# Reading substitutions in a minibinder against an Idiomarina antitoxin domain

The target is the antitoxin Xre/MbcA/ParS-like toxin-binding domain-containing protein from Idiomarina piscisalsi, possibly just one domain of it.

Target sequence: MKQTESSQNIELNELLVSRIESTKIQEPNYSNLDLFLAFEKRIPGSILQKLVKSIPRELVMASLDLATEDYSKLVRRKTLTLKQTDNLYELTKIWAELRMLFNFDENSLNKWIDAELPILEGAKVRELIVTSTGRAALREIVSEMLSGDLT

Starting binder, 85 residues: GRELMDAIKKVIKGDASEDTLNTLIELLEEEMKDDDGEIKAFMEKVIKFLKEALEASSEEEREEKVEEARNYARAVLAILLQYYP

Predicted structure:
């Protein structure tokens, strides 16, 4: 039983990995306070080794406002910072939605993030996905495509 | 272009009527005459599963096949954004 508190607090690592590895993505419904408390426990830098198997390394590092060259140093950190944990949570969340959008076809997704999109005034998804505001704009569009409400 | 996108959206929103599915199949088949590359592969998958849904022997099988088609239809819609707002 006891999985509820344990799952919420301990399982950020597993949640983030499942977002980039699983084809059965079920998003838990956490309150913002529960998320903040989970982020305060942080995640180990080694999670990056899993994330970059799906998310291009340069996007992961840009989302953390770090140079790609710092990847190996960050991987060796025992824990990431609160802000880094928060950013990876949000990055993997939108990435999972993109994977679903392309029915888990990684090649098509990776080509699409480099395409200039008129709906983004010529910008590319890779440019938006690395910032909080850009991810919010992208999520609105992706949500509409997933539901069929796109105008 | 707009006709195809509208038909895709209808199916994604849940319209699984025979007329709607057949309309989308026809629009996809016409579109593929001029399309190459990976978007065509997604369109072929949509058509495949829509035809299987139309031939399904149970409501459960039909719903499963339509959902499979929706998964690929969303990818088609996303790729079409390269050409339309």
């Amino acid at each position: 039983m006891k999985q509820t508190e344990s799952s919420q607090n301990i399982e950020l690592n597993e949640l983030l990995v499942s977002r980039i590895e699983s084809t059965k993505i079920q998003e838990p419904n956490y309150s913002n306070l529960d998320l903040f408390l989970a982020f305060e426990k942080r995640i180990p830098g080694s999670i990056l080794q899993k994330l970059v198997k799906s998310i291009p390394r340069e996007l992961v590092m840009a989302s953390l406002d770090l140079a790609t060259e710092d990847y190996s140093k960050l991987v060796r950190r025992k824990t990431l910072t609160l802000k880094q944990t928060d950013n990876l949570y949000e990055l993997t969340k939108i990435w999972a939605e993109l994977r679903m959008l392309f029915n888990f076809d990684e090649n098509s997704l990776n080509k699409w993030i480099d395409a200039e999109l008129p709906i983004l005034e010529g910008a590319k998804v890779r440019e938006l996905i690395v910032t909080s505001t850009g991810r919010a704009a992208l999520r609105e569009i992706v949500s509409e495509m997933l539901s069929g409400d796109l105008t | 272009g707009r006709e195809l996108m509208d038909a895709i959206k209808k199916v994604i929103k849940g319209d699984a009527s025979e007329d709607t599915l057949n309309t989308l199949i026809e629009l996809l088949e016409e579109e593929m005459k001029d399309d190459d590359g990976e978007i065509k592969a997604f369109m072929e998958k949509v058509i495949k599963f829509l035809k299987e849904a139309l031939e399904a022997s149970s409501e459960e099988e039909r719903e499963e096949k339509v959902e499979e088609a929706r998964n690929y239809a969303r990818a088609v819609l996303a790729i079409l954004l390269q050409y339309y707002p």

The target site has a hydrophobic part (L101, F102, W112, L117, M145, L146, L150) and a polar flank (N103, D105, S108, K111). Binder helix 4 lies along the hydrophobic part, helix 3 meets the flank, and helix 1 reaches target S147 through L150. All structures and binding effects here come from computation, not experiment.

Every substitution is in the binder and is made on the running best, initially the starting design.

## 1. F42M and A75E

Do F42M and A75E together strengthen binding?

Prediction: No, binding gets much weaker. Originally, binder F42 rests against target D105 and S108, while binder A75 touches target F102 and shares a backbone hydrogen bond with L101. The variant has no reliable pose. A charge beside those hydrophobic residues is plausibly costly, but the two effects cannot be separated. Neither substitution is kept.

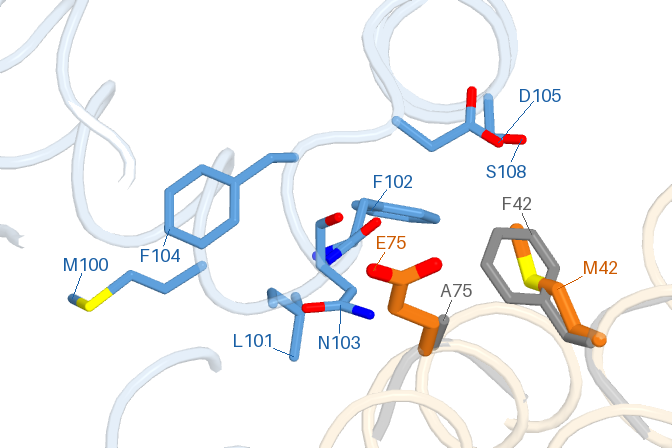
A75E and F42M laid onto the earlier pose near target L101, F102, D105 and S108, with old side chains gray, new ones orange and target residues blue. Throughout, dashed lines are the polar contacts of just the one model drawn; the text follows the consensus of the predictions, so the two can differ.

## 2. A41S

Should the A41S variant bind worse than the running best?

Prediction: No, about the same. Neither alanine nor serine at this helix 3 position makes lasting contact with the target, so the added hydroxyl probably has little to act on. A41 stays.

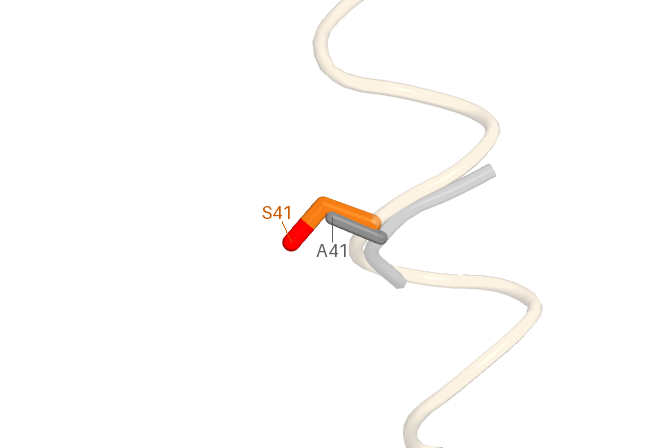
A41S, with no target residue near enough to draw.

## 3. L81I

Does L81I hurt binding?

Prediction: No, it helps. In helix 4, leucine packs against target M145 and L150, and isoleucine keeps only M145. However, binder A78 gains contact with target M145, and binder Q82 with target W112. Branching closer to the backbone may let the helix settle more snugly. This variant becomes the running best.

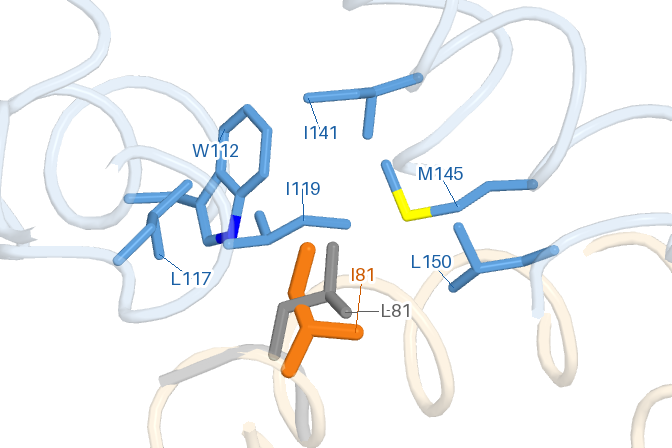
L81I among target W112, L117, M145 and L150.

## 4. E38N

Does E38N strengthen binding?

Prediction: No, binding gets far weaker. In helix 3, glutamate forms a salt bridge with target K111 and a hydrogen bond with S108. The shorter, neutral asparagine bonds to target N107 and S108 but loses K111. Elsewhere, binder K13 stops packing on target D149, binder N71 on target N103, and binder A75 loses its bond to target L101. The new bonding may shift the whole binder, so lost charge need not be the cause. E38 stays.

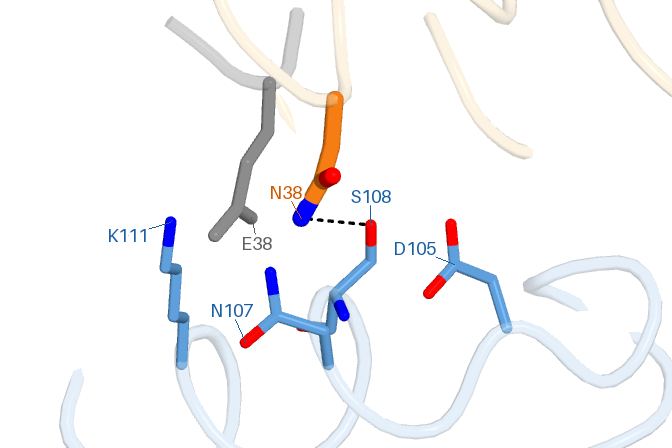
E38N beside target N107, S108 and K111.

## 5. A75P and P85Q

Should the variant with A75P and P85Q bind worse than the running best?

Prediction: No, it should bind better. Proline 75 still touches target F102, although the backbone bond to L101 goes, as does binder N71's packing on target N103. At the binder's end, P85 grazes target P118, and glutamine also brushes I119 and T151. A compact, nonpolar ring may suit F102, but the contacts do not clearly explain the gain or assign it to either substitution. Both are carried forward.

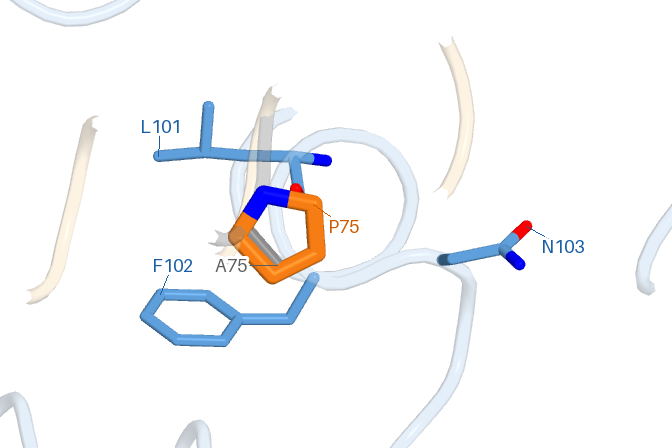
A75P beside target L101, F102 and N103.

## 6. Q82M

Does Q82M hurt binding?

Prediction: Yes, severely. Both side chains at this helix 4 position lie against target W112, A115 and L117, but binder I79 now loses target F102. Methionine looks suited to such hydrophobic neighbours, and the contacts hardly explain so large a drop. Glutamine's polar tip may be the better fit here, and it stays.

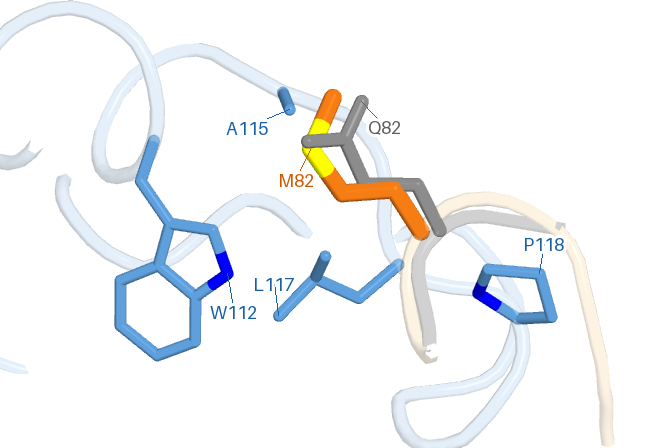
Q82M against target W112, A115, L117 and P118.

## 7. P75L

Does P75L strengthen binding?

Prediction: No, binding gets much weaker. Proline sits against target F102, whereas leucine leaves no dependable model of the complex. Alanine and proline both fit here, while the variants with leucine or glutamate fare badly, which suggests that space is tight. P75 stays.

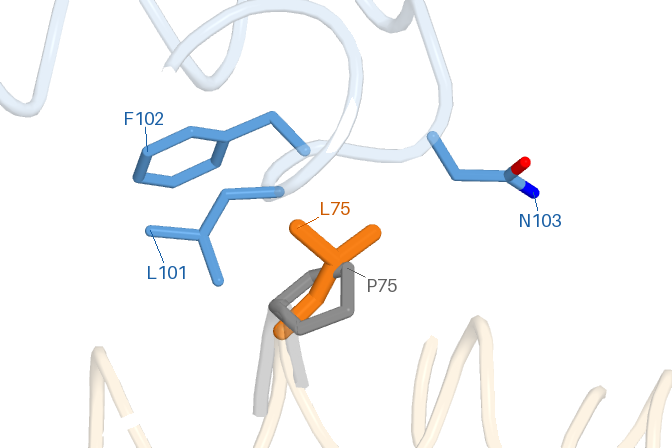
P75L next to target L101, F102 and N103.

## 8. I81V

Should the I81V variant bind worse than the running best?

Prediction: No, about the same. Valine keeps isoleucine's contact with target M145. Both branch at the first side-chain carbon, unlike leucine, so shape may matter more here than one extra carbon. I81 is retained.

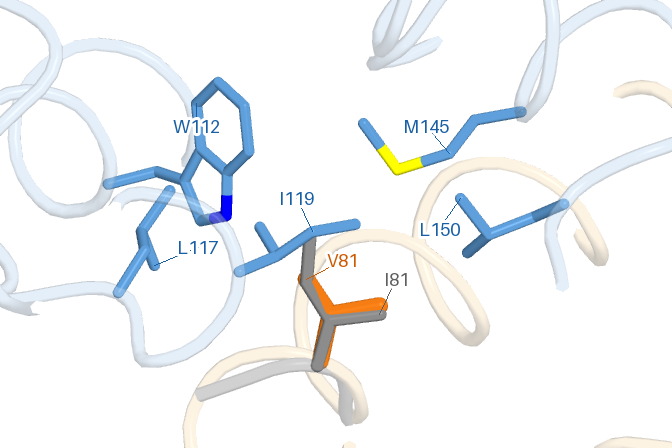
I81V near target W112, L117, M145 and L150.

## 9. S57E

Does S57E hurt binding?

Prediction: No, binding is essentially unchanged. This binder loop position has no persistent target contact with either residue, so the new charge probably just meets solvent. S57 stays.

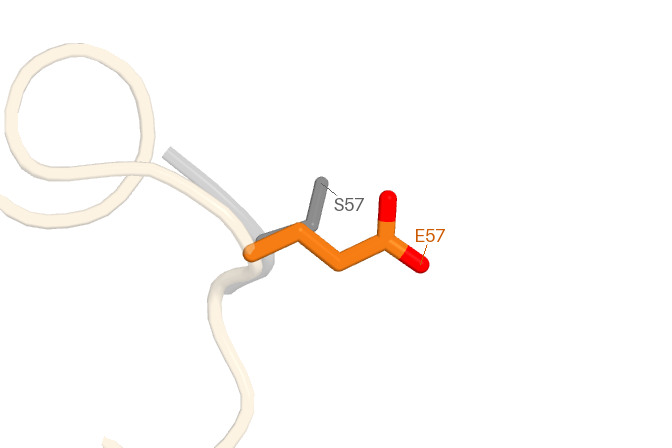
S57E, with no target residue within drawing range.

## 10. E38T and A78Y

Do E38T and A78Y together strengthen binding?

Prediction: No, binding gets far weaker. Beforehand, binder E38 engages target S108 and K111. Binder A78 nestles against target L101, F102 and W112, its backbone hydrogen-bonded to W112. The variant finds no convincing pose. Tyrosine may be too bulky for the alanine's niche, though this pair cannot establish that. Both are dropped.

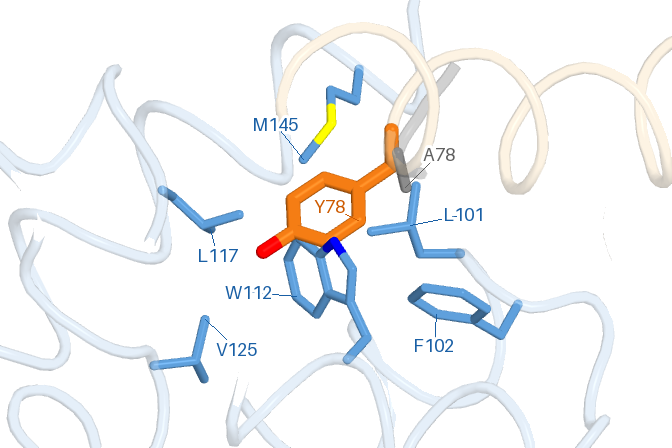
A78Y laid onto the earlier pose among target L101, F102, W112 and M145.

## 11. R74L

Should the R74L variant bind worse than the running best?

Prediction: Yes, far worse. In helix 4, arginine packs against target L146 and hydrogen-bonds to its backbone. With leucine, the binder cannot be placed reliably. Leucine supplies hydrophobic surface but lacks arginine's reach and hydrogen-bond donors, which probably help anchor the helix. R74 stays.

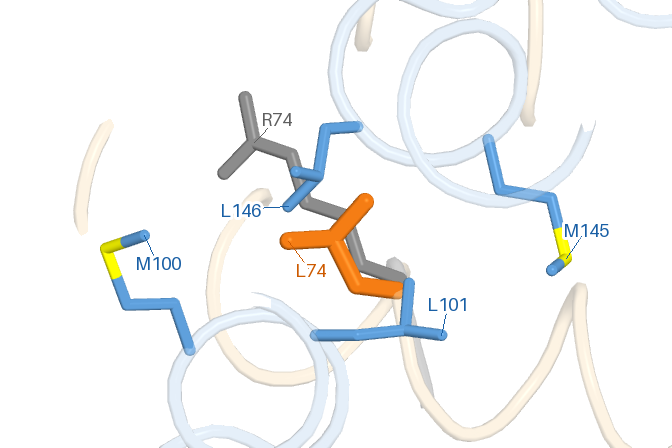
R74L laid onto the earlier pose near target L101, M145 and L146.

## 12. F42S

Does F42S hurt binding?

Prediction: Yes, it hurts binding. The phenylalanine ring covers target D105 and S108, while serine makes no stable target contact. Even this polar patch seems to favor a broad side chain that reaches it. F42 stays.

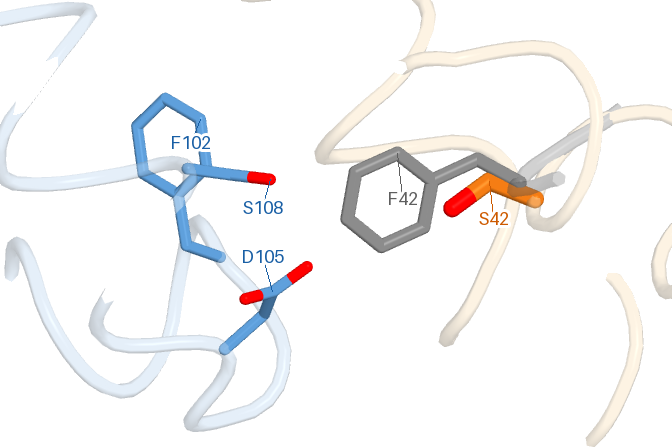
F42S near target F102, D105 and S108.

## 13. N71T

Does N71T strengthen binding?

Prediction: No, binding gets much weaker. In helix 4, asparagine only skims target N103, and threonine packs against it. The contacts do not explain the loss, and they show that a closer touch need not be an improvement. N71 stays.

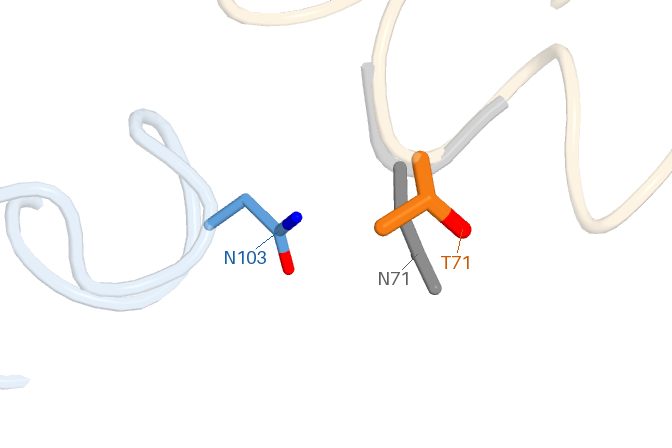
N71T beside target N103.

## 14. K9Q and Y72N

Should the variant with K9Q and Y72N bind worse than the running best?

Prediction: No, it should bind better. In helix 1, K9 packs on target L150 and bonds to its backbone. Glutamine keeps both interactions, adding contact with G148 and a hydrogen bond to the D149 backbone. In helix 4, Y72 by now only brushes target N103, whereas asparagine hydrogen-bonds to it. Amides can both donate and accept hydrogen bonds, which plausibly suits these partners, but either substitution could account for the gain. Both enter the running best.

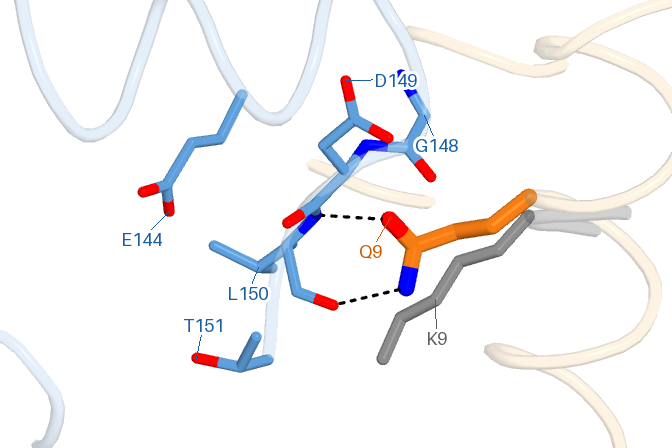
K9Q along target G148, D149 and L150.

## 15. I12V and E38T

Do I12V and E38T together hurt binding?

Prediction: No, binding is essentially unchanged. Valine 12 preserves isoleucine's packing on target S147 and G148. Threonine 38 gives up the hydrogen bond and salt bridge, and makes only glancing contact with target S108 and K111. Unless valine compensates, the salt bridge is dispensable in this design. That suggests a problem specific to asparagine in variant 4, and points toward A78Y in variant 10. The running best is unchanged.

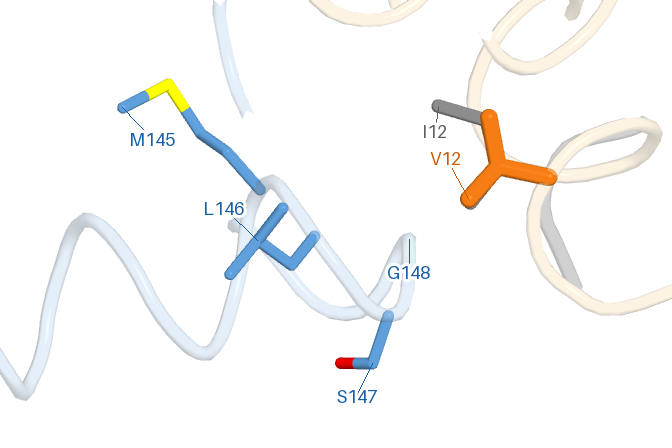
I12V beside target L146, S147 and G148.

## 16. F42N and A78Y

Do F42N and A78Y together strengthen binding?

Prediction: No, binding gets far weaker. Before the change, binder F42 covers target D105 and S108, and binder A78 is enclosed by target L101, F102, W112 and M145. Afterwards no trustworthy pose emerges. Crowding by tyrosine would fit both A78Y variants, but losing the F42 ring may contribute too. Neither is kept.

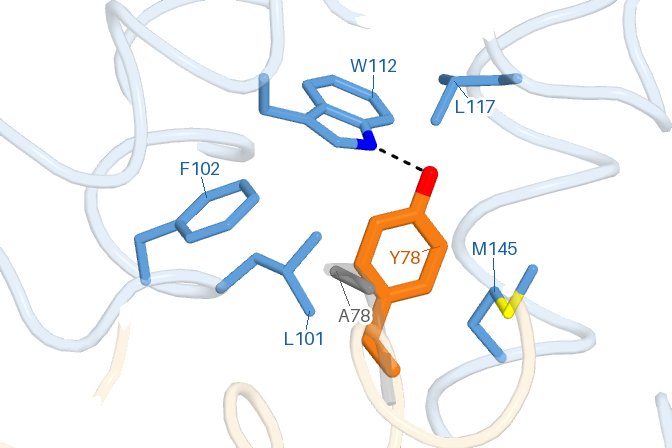
A78Y among target L101, F102, W112, L117 and M145.

## What this target wants

The best design overall is variant 14, which carries K9Q, Y72N, A75P, L81I and P85Q. It is predicted to bind far better than the starting design, with a confidently modelled interface.

Final sequence: GRELMDAIQKVIKGDASEDTLNTLIELLEEEMKDDDGEIKAFMEKVIKFLKEALEASSEEEREEKVEEARNNARPVLAILIQYYQ

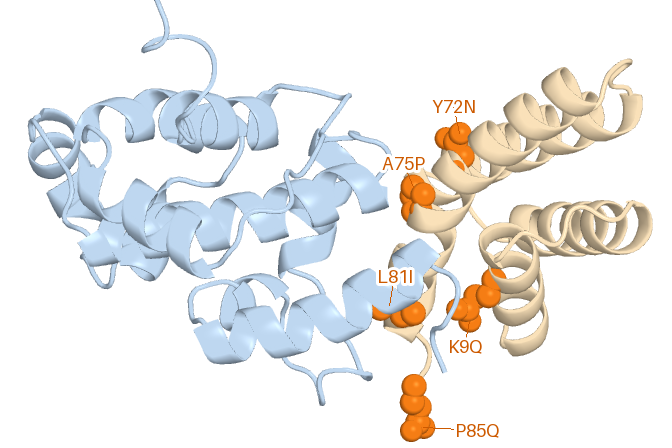
The final complex, with the target pale blue, the binder pale orange and side chains that differ from the start as orange spheres.

The predictions favor a close fit of binder helix 4 against the target's hydrophobic residues. That means compact side chains at binder 75 and 78, proline and alanine, facing target L101, F102 and W112, and isoleucine or valine at 81 against target M145. Binder L77 and I79 add packing but are never varied. Binder R74, bonded to the target L146 backbone, and Q82, lying on target W112, are preferred over the hydrophobic replacements tried.

Around this core, the predictions favor phenylalanine at binder 42 and the jointly introduced amides at 9 and 72, which bond to the target D149–L150 backbone and N103 respectively. Binder 12 takes isoleucine or valine, and binder K13, also unvaried, pairs with target D149. Glutamate suits binder 38, though threonine is tolerated alongside I12V.

They disfavor bulk at 75 and probably 78, leucine at 74, methionine at 82, serine at 42, asparagine at 38 and threonine at 71.